# Reshaping a minibinder against a Bacillus cereus DUF3846 protein

Here is our target, a DUF3846 domain-containing protein from Bacillus cereus: MKNYIRVVLVEAGNPEIKIIEKWEHTLDTVQQFVGGMIQPIRVNSSVTLWMNEEGKMQQLEPNFNLLNKEGVPVDTVVGNVIIAGTNSEGDDVSLTDEEIELLQERFINRHMFQL

And here is the 75-residue binder we started from: MTVEFLREDEDATYYRLTFAGETFTMRVRYDENLRLWRIVLRLDGTDDWFMAVAPSPRGVLTAAERFLERRRALQ

Computed backbone of the complex, before any changes:
């Protein structure tokens, strides 16, 4: 069964994030978008960022910085990012309306993402 | 890092994993949509849980250890 979920796409070089209501969440689609093998970074208990595992080695375009709770930059995210919901079993699920609003707020400064 | 098999059900395999003085219950399963192995690490005695992925079953322990090393470095 194909897995279609609501996600947010954050393309490097694109000033606007994109909400995709029915993202086909499969290996081929995800790897095509990020450009390689994927790794997760969790935003919170229900939201996960997916990005290229080797993006820095591949010298992918810088996208945004991750800030810790004190507002200090702790990492640079490079390449395209897919943001999806995550349930307590670690499965990818649709982002909720509240999670979409959170992401829109976090990307008001498009290049600084507060964890 | 030490790893002990706990059990297996129809969906996943479970291990006890000890790393740097912390003990986790590690749940490992194959994701058919992404064709990768999902690794869920729950810190024993808490509701905190974390996730890593591996492209093959042989890579599961390496991926878990790499995640835990990164997590410790950021603390």
């Amino acid at each position: 069964m194909k897995n279609y979920i609501r996600v947010v796409l954050v393309e490097a070089g694109n000033p606007e994030i994109k909400i995709i209501e029915k993202w086909e969440h499969t290996l081929d689609t995800v790897q095509q978008f990020v450009g390689g093998m994927i790794q997760p970074i969790r935003v919170n208990s229900s939201v996960t960022l997916w990005m290229n595992e080797e993006g820095k080695m591949q010298q992918l375009e810088p996208n945004f910085n991750l800030l810790n709770k004190e507002g200090v930059p702790v990492d640079t995210v490079v390449g395209n990012v897919i943001i999806a919901g995550t349930n307590s079993e670690g499965d990818d699920v649709s982002l909720t309306d509240e999670e979409i609003e959170l992401l829109q707020e976090r990307f008001i400064n498009r290049h600084m993402f507060q964890l | 890092m030490t790893v002990e098999f706990l059990r297996e059900d129809e969906d996943a395999t479970y291990y006890r994993l000890t790393f740097a003085g912390e003990t986790f219950t590690m749940r490992v399963r194959y994701d058919e949509n992404l064709r990768l192995w999902r690794i869920v690490l729950r810190l024993d005695g808490t509701d905190d849980w974390f996730m890593a992925v591996a492209p093959s079953p042989r890579g599961v322990l390496t991926a878990a250890e790499r995640f835990l090393e990164r997590r410790r470095a950021l603390q």

The site took in the target's strand around I38 to R42, a patch from H25 to V30, and an acid-rich stretch from T86 to D92. The binder met it with strands, loops and a helix. Every structure and binding effect you will meet was computed, and none was tested experimentally. At each step, a script made replacements in the best design so far, which I'll call the parent.

## R to Y at position 29, R to H at 35, R to N at 38, R to M at 66

We began with four binder arginines, which formed salt bridges with the target's D91, D28, D92 and E53, respectively. This mutant was predicted to bind far less avidly than the parent, and it was dropped. The model could no longer place it reliably. Losing so much charge pairing probably hurt, though we couldn't blame any one replacement.

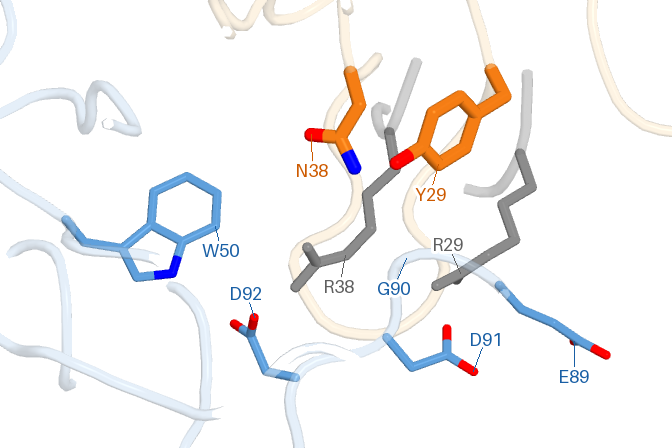
R to N at 38 and R to Y at 29 near target W50, D91 and D92, with old side chains gray, new ones orange and target residues blue. Throughout, dashed lines are the polar contacts of just the one model drawn; some don't hold up in repeat predictions, and the text doesn't count them.

## R to E at position 38

Besides pairing with target D92, this strand arginine lay against W50 and hydrogen-bonded to the G90 backbone. Following the replacement, predicted binding was much weaker, so the parent stayed. Again, no dependable binding arrangement emerged. Glutamate could not supply the arginine's bonds, and was probably repelled by the target's D91 and D92.

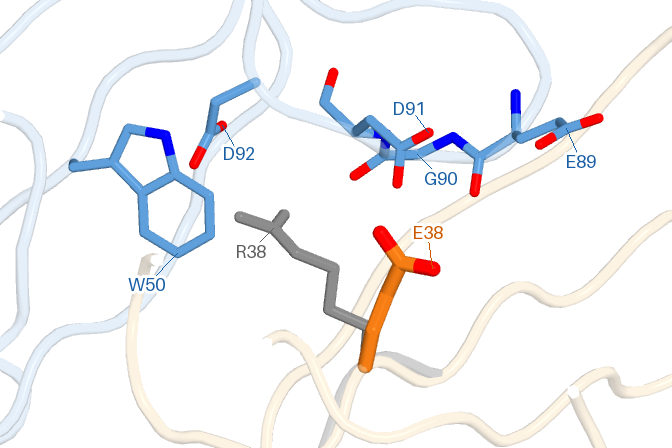
R to E at 38, laid onto the parent's pose, near target W50, G90 and D92.

## W to Q at position 49

This loop tryptophan rested against the target's R42, T86, N87, S88 and G90, and its backbone hydrogen-bonded to that R42. Relative to the parent, the replacement made a poorer predicted binder and was discarded. Glutamine merely grazed target R42, suggesting that the broad ring had covered a surface a thinner side chain could not.

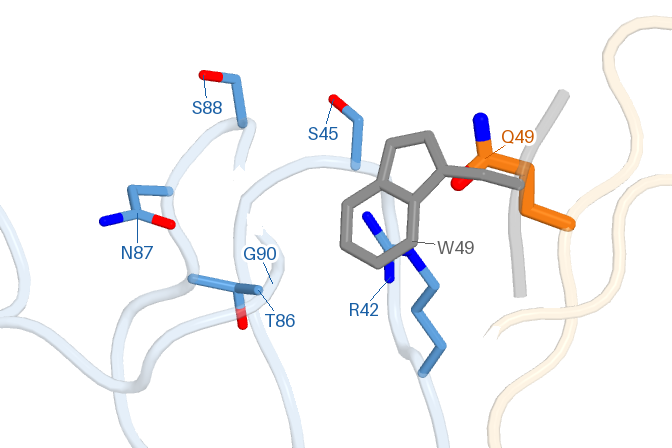
W to Q at 49 beside target R42, T86 and S88.

## M to L at position 51, R to E at 58

Binder M51, on a strand, touched the target's P40, T48, W50 and G90, while R58, in the helix, had no lasting target contact. Basically, the pair pushed predicted binding upward, giving us a new parent. Leucine kept only P40 and W50, E58 stayed clear, and binder R35 lost its salt bridge. The contacts didn't explain the gain.

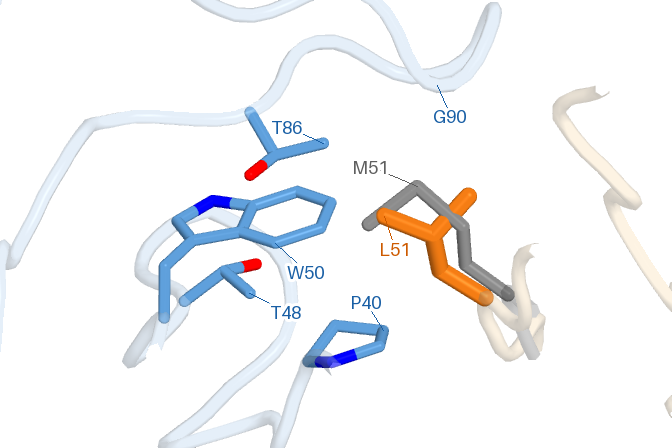
M to L at 51 near target P40, T48 and W50.

## R to Q at position 27, R to E at 29, L to W at 36, R to H at 38

The three binder arginines paired with target E89, D91 and D92, and L36 lay against target I38. This mutant was expected to bind much less avidly, and it was set aside. Its placement on the target was uncertain. Stripping positive charge opposite those acids was a likely cause, though the bulky tryptophan may have contributed.

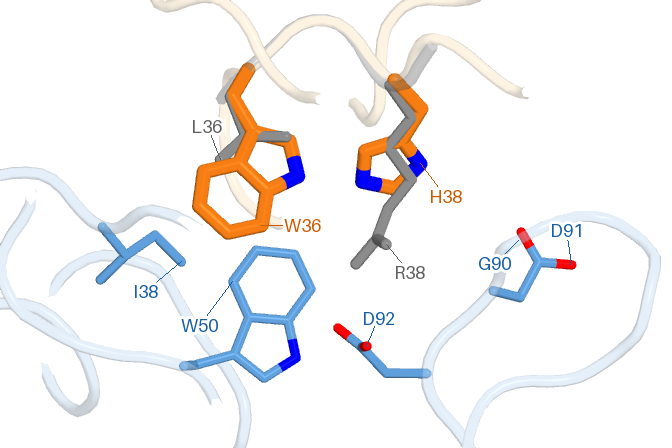
L to W at 36 and R to H at 38, laid onto the parent's pose, near target I38, W50 and D92.

## F to A at position 67

This helix phenylalanine had no persistent contact with the target. Following the replacement, modeled binding was stronger, and we carried it forward. Alanine didn't reach the target either, but binder D48, R66 and R70 picked up polar contacts with target R42, E53 and Q39, respectively. Perhaps removing the ring let the helix settle differently.

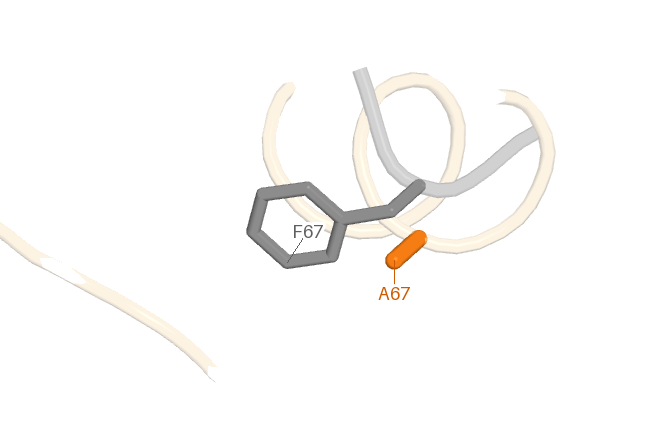
F to A at 67, with no target residue close enough to draw.

## R to K at position 42, Q to L at 75

The binder's R42 hydrogen-bonded to the backbone of target S88, and its terminal Q75 used its own backbone to bond to target N68. Relative to the parent, this pair made a poorer predicted binder, and neither was kept. Lysine lost touch with the target and leucine only brushed N68, so either missing bond could have mattered.

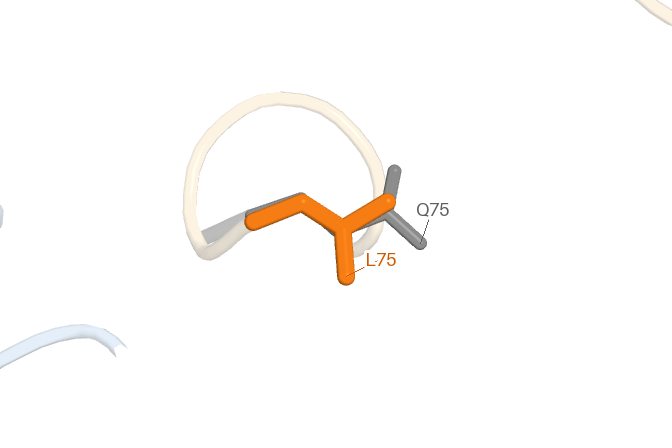
Q to L at 75, with no target residue close enough to draw.

## L to Y at position 74

Near the helix's end, this leucine touched only target L115. Basically, tyrosine pushed predicted binding upward, and this became the parent. It reached the target's I41, L66, V74, D75 and L115, and hydrogen-bonded to D75. A ring with a polar tip plausibly suited this greasy patch with an acid at its edge.

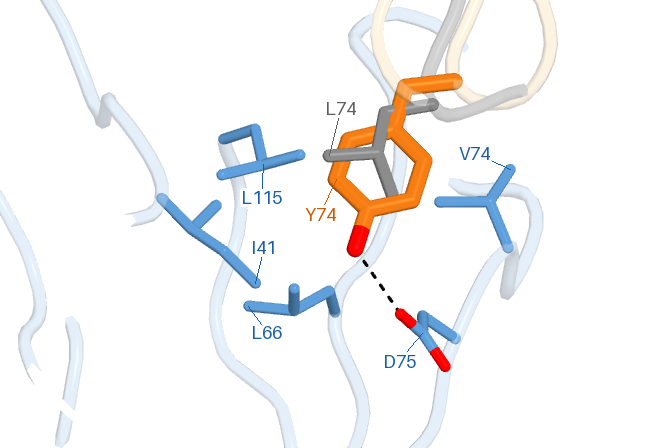
L to Y at 74 among target I41, L66, V74, D75 and L115.

## W to A at position 49

In this parent, the tryptophan lay against target T86 and kept its backbone bond to target R42. The alanine mutant was predicted to bind less avidly, so we kept tryptophan. The backbone bond survived, but the T86 contact went, as did binder D48's salt bridge. As with glutamine, the ring's bulk seemed to be missed.

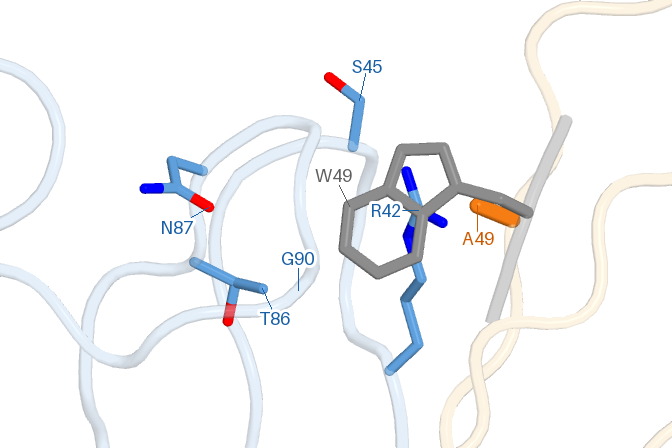
W to A at 49 near target R42 and T86.

## W to A at position 49, Y to L at 74

Here binder W49 again started against target T86, and Y74 on the patch around target I41. Following both replacements, predicted binding was weaker, and the parent stood. Alanine lost T86; leucine lost target V74 and the hydrogen bond to D75. Since alanine alone had already been unfavorable, leucine's share was unclear.

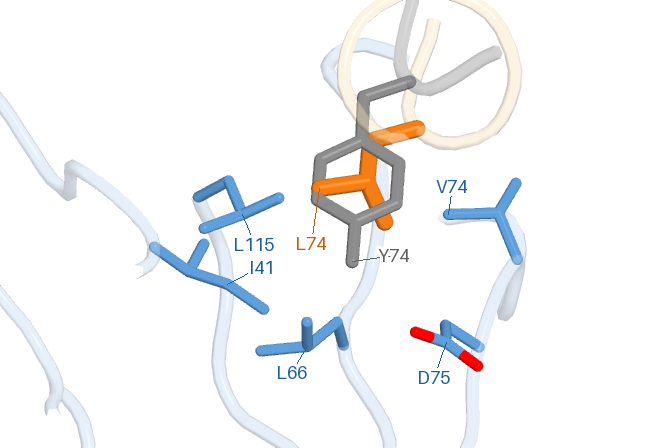
Y to L at 74 beside target I41, V74 and D75.

## R to K at position 29, L to Y at 36, R to I at 38, R to N at 70

Binder R29 paired with target D91, L36 touched I38, and R38 bonded to G90 and D92. In the helix, R70 engaged target Q39, P40 and I41. Relative to the parent, the set made a poorer predicted binder and was dropped. Lysine preserved the D91 bridge, and tyrosine added contact with target L27 and a bond to the I38 backbone. But isoleucine only leaned on G90, and asparagine scarcely reached Q39. Those losses probably outweighed the gains.

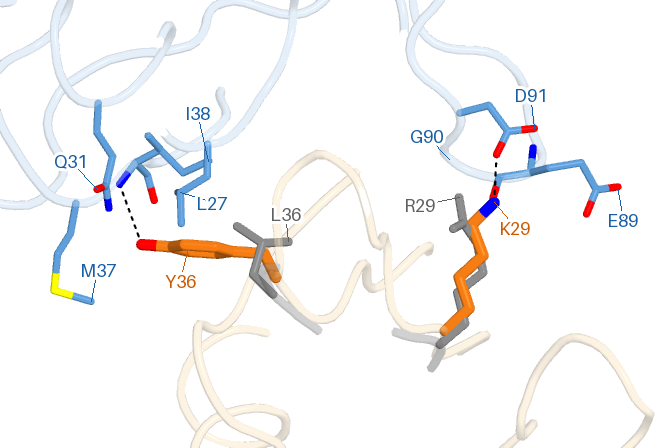
R to K at 29 and L to Y at 36 near target L27, I38, E89 and D91.

## R to F at position 42, F to P at 50, T to A at 62, Y to L at 74

Binder R42 bonded to the target's S88 backbone, F50 lay against the target's R42, T62 had no regular contact, and Y74 covered the I41 patch. Basically, this combination pushed predicted binding upward, and all four replacements were carried forward. Phenylalanine skimmed S88, proline and alanine made no lasting contact, and leucine held target I41, D75 and L115. Meanwhile, binder D47 and D48 met target S45 and N44. Proline may have reshaped that loop, but no replacement could be credited individually.

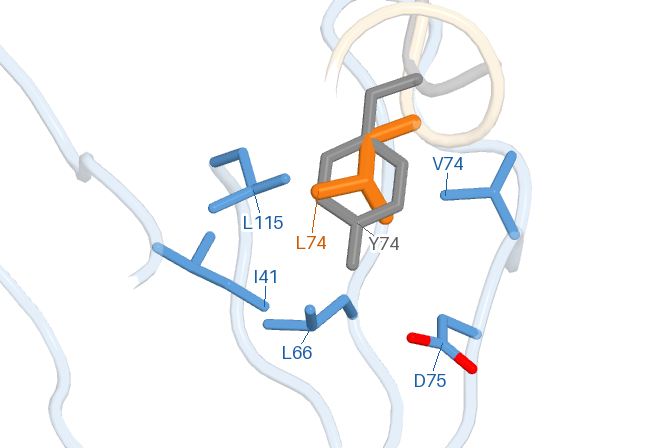
Y to L at 74 against target I41, D75 and L115.

## L to Y at position 34, D to Q at 48

Both sat in binder loops, L34 against target H25, T26 and V30, and D48 against N44. This mutant was expected to bind far less avidly, and it was rejected. Tyrosine hydrogen-bonded to H25 but left V30, while glutamine moved to target S88 and E89. Binder N33 lost its backbone bond to target L27, and L36 lost target I38. The new bonds apparently couldn't make up for that disruption.

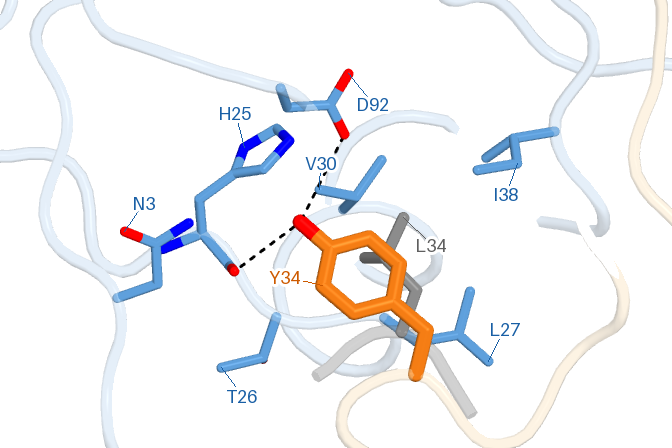
L to Y at 34 near target H25, T26, L27 and V30.

## L to K at position 34

The parent's leucine still rested on target H25, T26 and V30. Following this replacement, modeled binding was weaker, so leucine remained. Lysine bonded to the H25 backbone but abandoned V30, and the same binder N33 and L36 contacts vanished. A compact, nonpolar side chain seemed to seat this loop best.

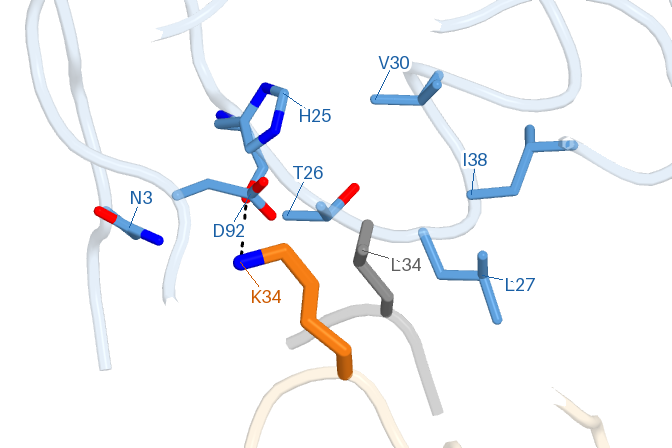
L to K at 34 near target H25, T26 and V30.

## V to S at position 40, F to L at 42, D to N at 47, P to D at 50

Binder V40 lightly touched target E89 and G90, F42 grazed S88, D47 met S45, and P50 had no lasting contact. Relative to the parent, these made a much poorer predicted binder and were discarded. Aspartate gained a salt bridge to target R42 and a hydrogen bond to T48, but the other three lost contact, and binder W49 lost its backbone bond. The loop may have been pulled out of position.

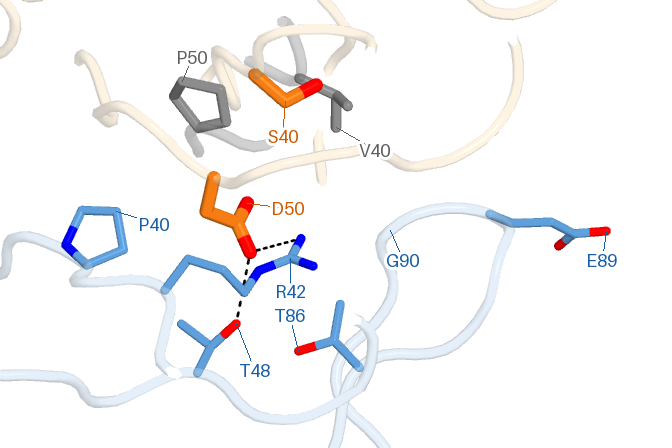
P to D at 50 and V to S at 40 near target R42, T48 and E89.

## L to Q at position 74, Q to S at 75

Binder L74 lay against target I41, D75 and L115, and Q75's backbone bonded to target N68. Basically, the pair pushed predicted binding sharply downward, leaving the parent in place. No trustworthy complex emerged. Polar glutamine probably suited the greasy patch badly, although serine's part was not separated.

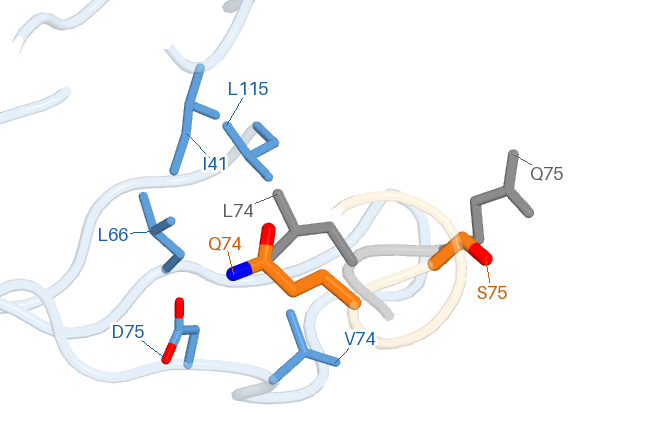
L to Q at 74 and Q to S at 75, laid onto the parent's pose, near target I41, D75 and L115.

## The design we ended with

The overall best came from the step that introduced F42 and P50: MTVEFLREDEDATYYRLTFAGETFTMRVRYDENLRLWRIVLFLDGTDDWPLAVAPSPEGVLAAAERALERRRALQ

It differed from the start by F42, P50, L51, E58, A62 and A67, with position 74 back at leucine. It was predicted to bind far better than the starting design, with a confidently modeled interface.

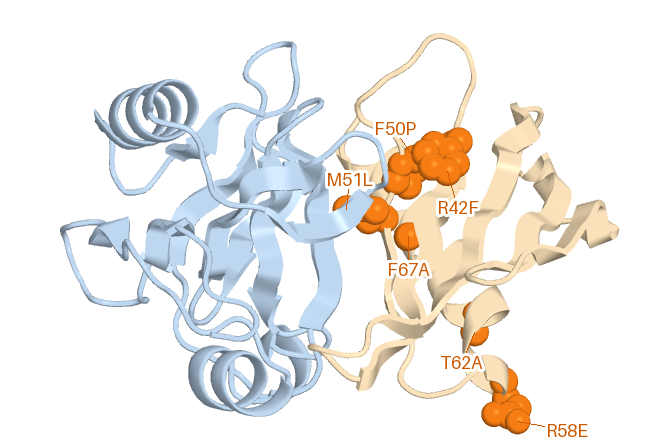
The final complex, with the target pale blue, the binder pale orange and side chains that differ from the start as orange spheres.

So what did this target want? The predictions favored positive side chains at binder positions 27, 29 and 38, facing target E89, D91 and D92, with the most direct evidence for R38. Binder R35, R66 and R70 supplied further polar contacts, though none was changed alone. The models also favored tryptophan at 49, leucine at 34, and leucine or tyrosine at 74, with nonpolar residues at 36, 51 and 53 covering target I38, P40 and W50. A small side chain at 67 helped, apparently indirectly.

The predictions argued against acid at 38, shrinking 49, lysine at 34 and, less certainly, glutamine at 74. Above all, they warned against buying a new hydrogen bond or salt bridge at the cost of the packing and backbone bonds around it.